A tryptophan flanked by lysines is the most distinctive residue of this site on the HRDC domain protein from Leptospira interrogans. The site spans helices and loops, mixing aromatic and other hydrophobic side chains with positive charges.

Target sequence: MIQELKNFRDREARRRKWKKFMVLQNPVIVQIAKVMPETPEELSCVKGMGVAKVEKFGNDILRILEKWK

Starting minibinder, 82 residues: PVEDIQDAVDALARLARRYPSGPALRLILHHLEQAEADVELTIEGMDEEEPRDRRWYRDRRALKRILRQVRVLIREARRALQ

The predicted pose of the binder on its target:
């Protein structure tokens, strides 16, 4: 699960030509995996998941987590 | 990426002025706190990076400005919600 979130983050960073920490920082990925949010609202409660990140990446993150339920 | 964070903080600032108290401001404060954490983690990641080019210095300066802005907005919102 954490590795799949990191793989997503790395793909998005490559696609956008962004640094990895501009997509999702490693501590945030770890916290997402621990919380296992099911909704964008729950995801927005993870420290460091600001409105911009939830808007851009929230649906993809939640789809990844759904695979592990 | 920095421009999107600035846009989000600017929108939250406008909403905080429009809703200067109550449950709406509490929700705005939550999102300001998340923006602060996002910016802090981003700067931390940048400070571990090498090499540092013109884009790095531009982005770090902008993020530091955003961090100051968001911290002011947080203090004001917390005071208003007392």
């Amino acid at each position: 699960m954490i590795q799949e979130l990191k793989n997503f983050r790395d793909r998005e960073a490559r696609r956008r030509k962004w640094k990895k920490f501009m997509v999702l920082q490693n501590p945030v990925i770890v916290q997402i995996a621990k919380v296992m949010p099911e909704t964008p609202e729950e995801l927005s409660c993870v420290k460091g998941m600001g409105v911009a990140k939830v808007e851009k990446f929230g649906n993809d993150i939640l789809r990844i987590l759904e695979k592990w339920k | 990426p920095v421009e999107d964070i600035q846009d989000a903080v600017d929108a939250l600032a406008r909403l905080a002025r429009r809703y200067p108290s109550g449950p709406a401001l509490r929700l705005i404060l939550h999102h300001l706190e998340q923006a602060e954490a996002d910016v802090e983690l981003t700067i931390e990641g940048m400070d571990e990076e090498e090499p540092r080019d013109r884009r790095w210095y531009r982005d770090r300066r902008a993020l530091k400005r955003i961090l100051r802005q968001v911290r002011v907005l947080i203090r004001e919102a917390r005071r208003a919600l007392q």

All structures and binding effects here are predictions, not measurements, and may be mistaken. The starting design, which has no reliable bound pose, serves as the first running best.

## Variant 1: D4->Q and T42->Y

Could D4->Q in helix 1 and T42->Y in helix 2 cost the binder some of its grip?

Result: Yes, the predicted grip loosens. Neither design has a dependable pose, so contacts cannot explain the loss, and neither mutation can be singled out.

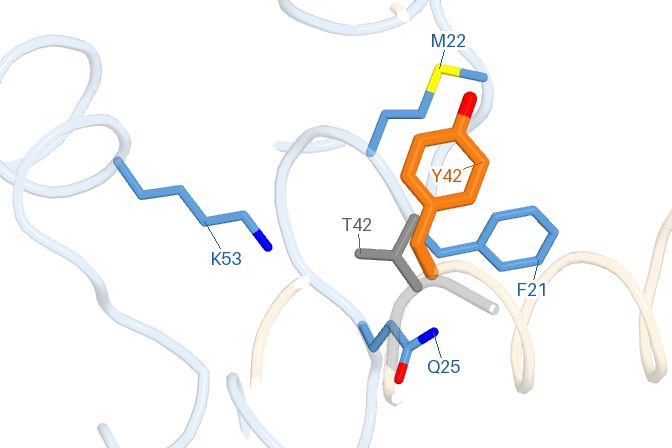
T42->Y is shown with the old side chain in gray, the new one in orange, and target residues F21, M22, Q25 and K53 in blue. In every panel, a dashed line is a polar contact in that particular model; a bond that most other predictions lack is treated as absent in the text.

## Variant 2: D4->E

Is D4->E favourable or unfavourable for binding?

Result: Unfavourable, as modelled. Glutamate keeps the charge and adds a methylene, but the pose remains uncertain and offers no explanation.

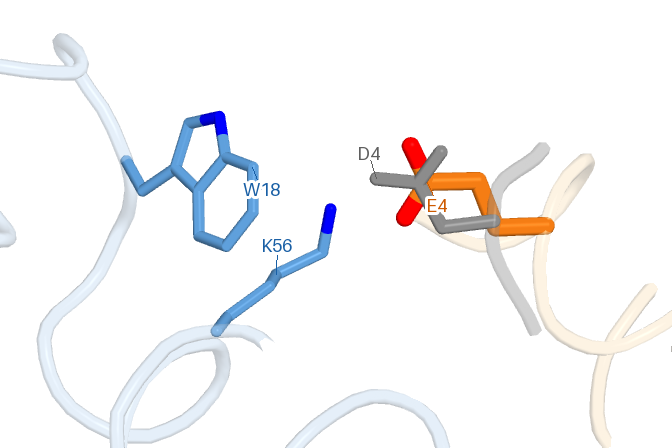
D4->E is shown with target W18 and K56.

## Variant 3: G45->A

Claim: the G45->A variant, altered in helix 2, binds better than the running best. Agree or disagree?

Result: Agree, it is predicted to bind far better. A well-defined pose emerges, with A45 against the target's F21. The added methyl probably supplies hydrophobic contact, and alanine may also steady the helix more than flexible glycine does. This becomes the running best.

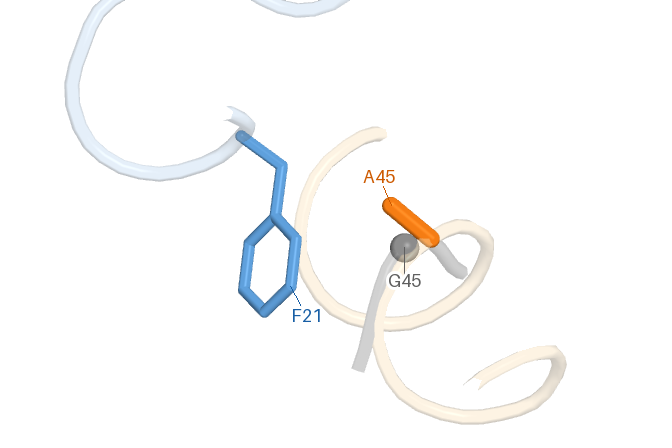
G45->A is shown with target F21.

## Variant 4: M46->I

True or false: M46->I, in helix 2, would outperform the running best?

Result: False, it is expected to underperform badly. M46 rests against the target's F21, and with isoleucine the binder cannot be placed reliably. A side chain branched near the backbone may fit beside the ring less easily than pliable methionine.

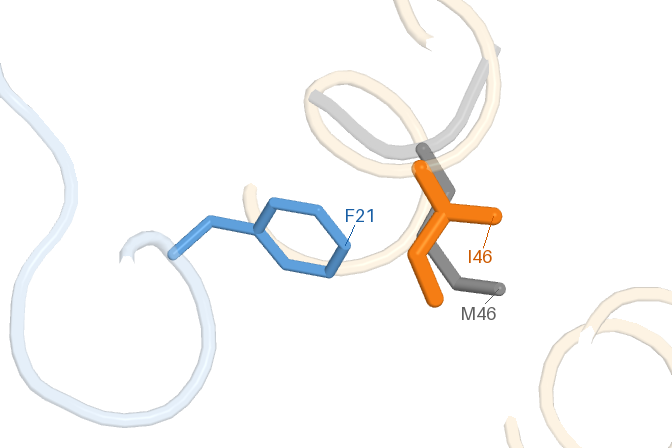
M46->I is overlaid on the earlier design's pose, with target F21.

## Variant 5: H30->R

Could H30->R, in helix 2, weaken the binder's hold?

Result: Yes, the computed hold weakens sharply. H30 hydrogen-bonds to the backbone of target S44 and touches target C45; the arginine variant has no settled pose. Arginine may be too long for that bond, and its charge may suit this lysine-rich site poorly.

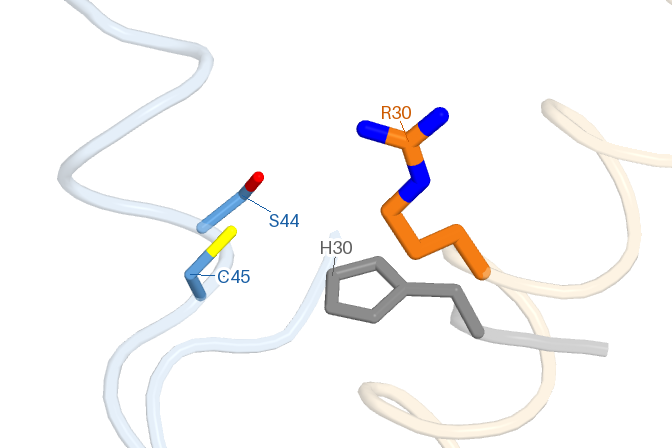
H30->R is shown with target S44 and C45.

## Variant 6: P23->A and R55->E

Are P23->A in helix 2 and R55->E in helix 3 together favourable or unfavourable?

Result: Favourable, by prediction, and both are carried forward. Binder position 23 makes no lasting contact either way. R55 grazes the target's K19, while E55 has no steady partner. Removing proline may stabilise the helix, and reversing the charge may ease repulsion, but their contributions cannot be separated.

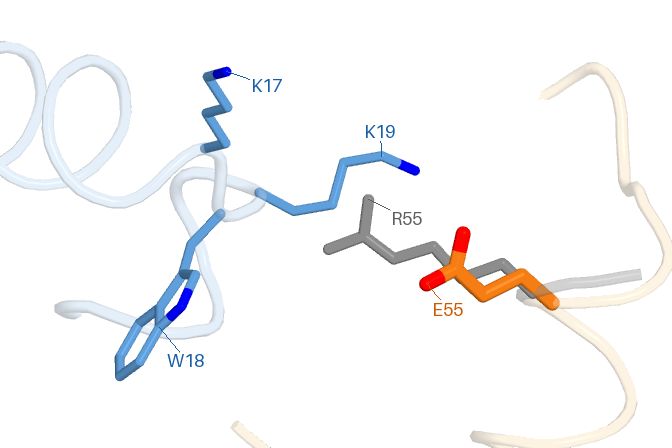
R55->E is shown with target K17, W18 and K19.

## Variant 7: H31->M and A37->Y

Claim: H31->M with A37->Y, both in helix 2, makes a better binder. Agree or disagree?

Result: Disagree; modelled binding is far worse. H31 lies against target V51 and A37 against target K47, and the pose becomes uncertain once both change. Tyrosine may crowd a space sized for alanine, though losing histidine could also matter.

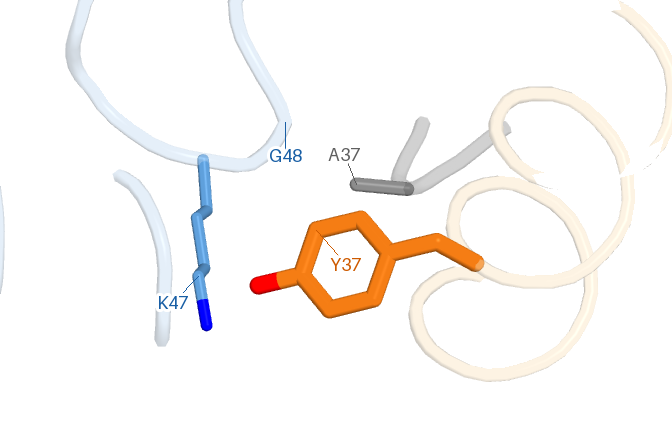
A37->Y is shown with target K47 and G48.

## Variant 8: A8->E

True or false: A8->E, in helix 1, would outperform the running best?

Result: True, it is predicted to do so. A8 has no steady contact, whereas E8 nestles against target G50 and V51 and hydrogen-bonds to the backbone of target V51 and A52. These begin a helix, where exposed amide groups probably welcome a carboxylate. The binder's L41 also gains contact with target P27. E8 is kept.

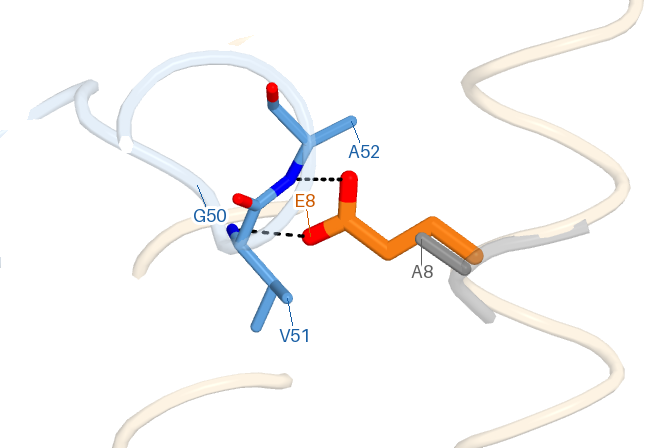
A8->E is shown with target G50, V51 and A52.

## Variant 9: D4->E

Could D4->E, made in the current running best, cost some grip?

Result: Yes, the modelled grip loosens. E4 retains the salt bridge to target K56 and adds contact with target W18. However, the binder's E8 loses its packing against target G50 and V51 and its bond to target A52. The longer side chain may nudge helix 1 out of position.

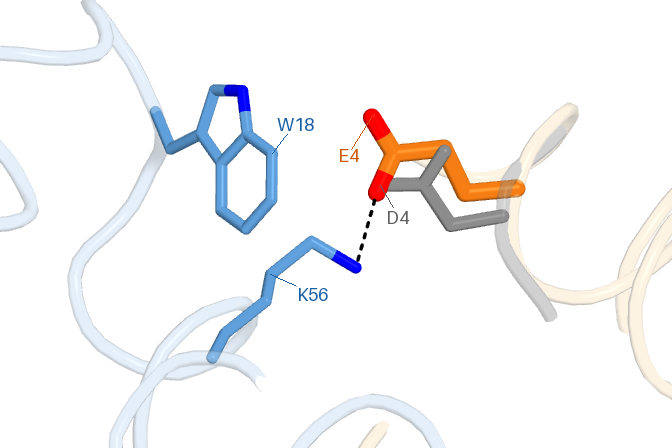
D4->E is shown with target W18 and K56.

## Variant 10: D38->Y

Is D38->Y, in helix 2, favourable or unfavourable?

Result: Strongly unfavourable in the prediction. D38 hydrogen-bonds to target Q25 through both backbone and side chain, sits against target G48 and K53, and forms a salt bridge with that lysine. Tyrosine leaves no trustworthy pose, plausibly because a bulky, neutral ring cannot sustain this polar network.

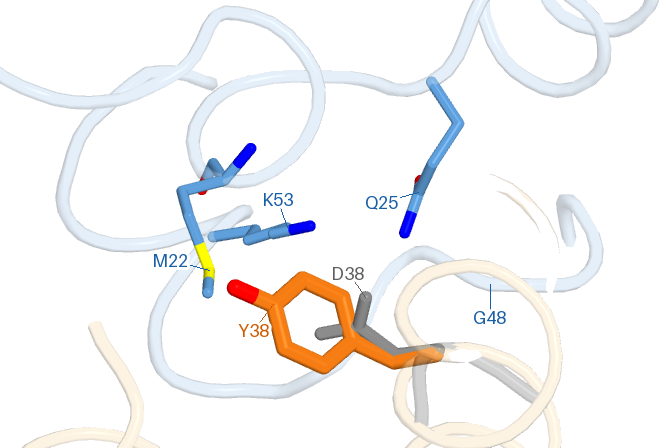
D38->Y is overlaid on the earlier design's pose, with target Q25, G48 and K53.

## Variant 11: E8->R

Claim: the E8->R variant binds better than the running best. Agree or disagree?

Result: Disagree; it is computed to bind far worse. R8 only brushes target A52, giving up glutamate's packing and hydrogen bonds, presumably because arginine cannot accept bonds from backbone amides. Binder residues D4 and H30 also lose their contacts, although the binder's Q34 picks up target V46 and K47.

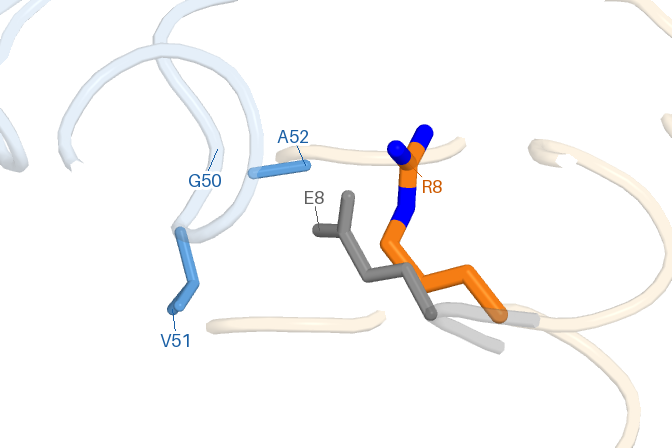
E8->R is shown with target G50, V51 and A52.

## Variant 12: P1->S and V2->Y

True or false: P1->S with V2->Y, at the binder's N-terminus, would outperform the running best?

Result: False, the two roughly tie in predicted binding. P1 touches target W18 and M22, while S1 keeps only W18. Binder position 2 merely skims target M22 as either valine or tyrosine. This end seems tolerant, and neither mutation is kept.

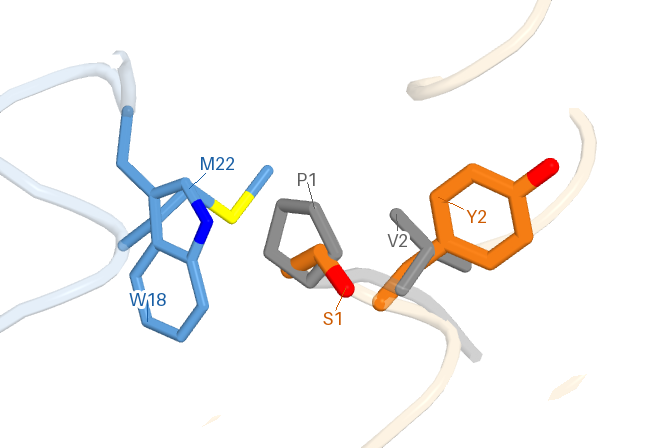
P1->S and V2->Y are shown with target W18 and M22.

## Variant 13: D38->F and A45->V

Could D38->F with A45->V loosen the binder's grip?

Result: Yes, the expected grip is much looser. D38's links to target Q25 and K53 and A45's contact with target F21 give way to an unresolved pose. Phenylalanine cannot replace the carboxylate's bonds, and valine may be too bulky, but the pair does not reveal either one's share.

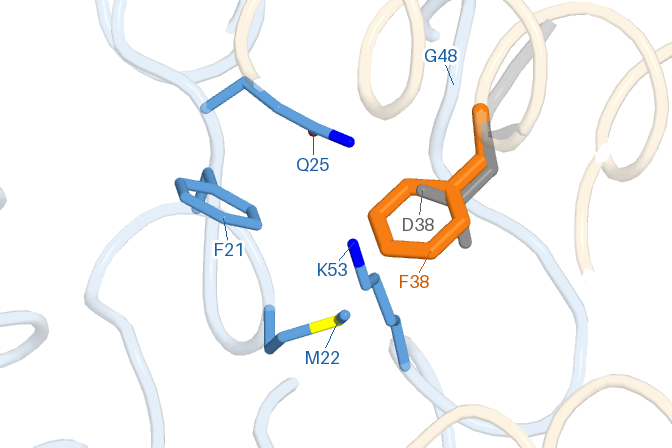
D38->F is overlaid on the earlier design's pose, with target F21, Q25, G48 and K53.

## Variant 14: D38->E

Is D38->E favourable or unfavourable for binding?

Result: Highly unfavourable, as computed. E38 keeps the packing and the salt bridge to target K53 but loses the hydrogen bonds to target Q25. The binder's L41 leaves target P27, while its D59 meets target M22. Charge alone appears insufficient here; aspartate's shorter reach probably matters too.

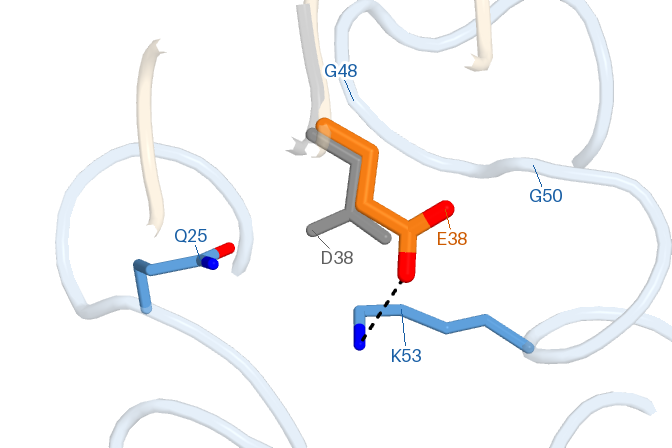
D38->E is shown with target Q25, G48, G50 and K53.

## Variant 15: L41->F and E49->A

Claim: L41->F in helix 2 with E49->A in the following loop improves binding. Agree or disagree?

Result: Disagree; predicted binding falls steeply. L41 leans on target Q25 and P27, while E49 contacts target F21 and forms a salt bridge with target K19. The variant has no clear placement. Crowding by the new ring, loss of the charge pair, or both could be responsible.

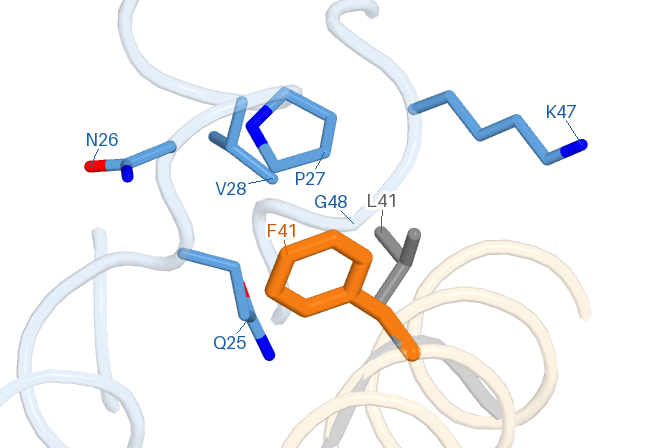
L41->F is overlaid on the earlier design's pose, with target Q25, P27 and V28.

## Variant 16: L41->V

True or false: L41->V would outperform the running best?

Result: False, it is modelled to fall far short. With valine, no reliable pose is found. It is still hydrophobic, but may be too short to reach target Q25 and P27 as leucine does, and it generally suits helices less well.

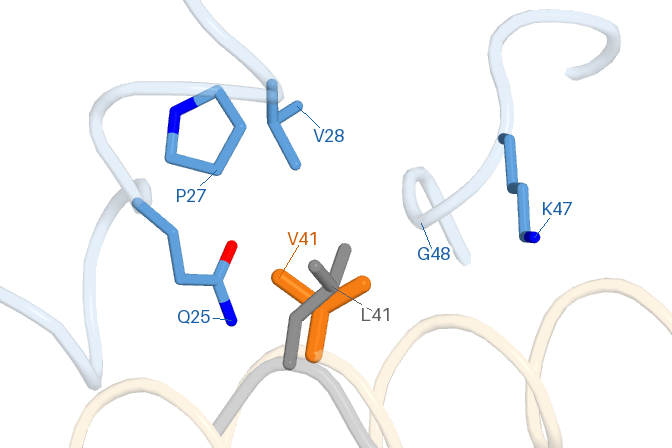
L41->V is shown with target Q25, P27 and V28.

## Variant 17: H30->L and M46->L

Could H30->L with M46->L cost the binder some of its hold?

Result: Yes, the predicted hold is far weaker. L46 still meets target F21, but L30 loses histidine's contacts with target S44 and C45. The binder's E8 also loses its packing and its bond to target A52, while its Q34 gains a bond to the backbone of target V46. Leucine's inability to form a side-chain hydrogen bond at position 30 is a plausible cause, though neither mutation is tested alone.

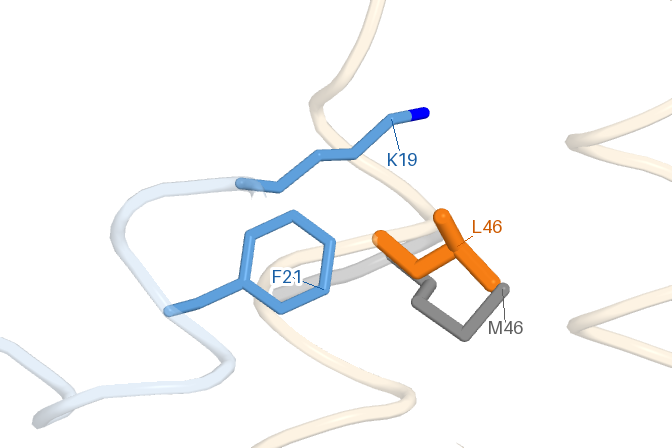
M46->L is shown with target K19 and F21.

## The overall best

Variant 8 is the overall best, carrying A8->E, P23->A, G45->A and R55->E. It has a well-defined modelled interface and is predicted to bind far better than the start.

Final sequence: PVEDIQDEVDALARLARRYPSGAALRLILHHLEQAEADVELTIEAMDEEEPRDREWYRDRRALKRILRQVRVLIREARRALQ

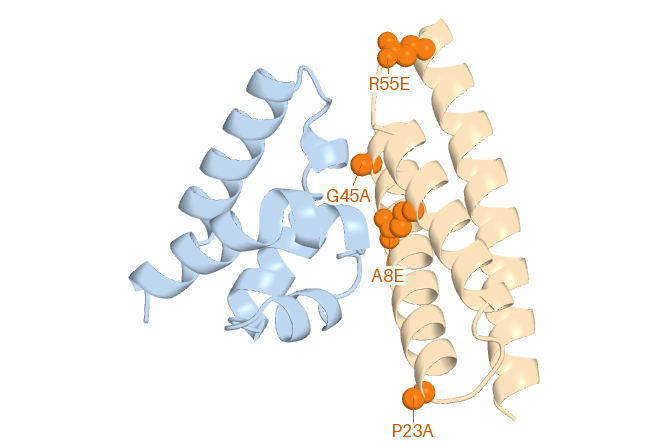
The final complex shows the target in pale blue and the binder in pale orange, with side chains that differ from the start as orange spheres.

## What this target wants

The predictions favour an interface carried mainly by binder helix 2. At its centre, position 38 needs aspartate, which engages both Q25 and K53 of the target, and position 41 suits leucine, against target Q25 and P27. The binder's small A45 and flexible M46 join its T42 and E49 around target F21, while its polar H30 and Q34 hydrogen-bond to the target backbone.

Acidic binder residues flank this centre: E8 meets the helix start at target V51 and A52, D4 pairs with target K56, and E49 pairs with target K19.

In the binder, the predictions argue against arginine at 8 or 30, glutamate in place of aspartate at 4 or 38, an aromatic ring at 38, valine at 41, glycine at 45 and isoleucine at 46. Larger residues at 37, 41 and 45 also look risky, though that evidence comes only from paired mutations.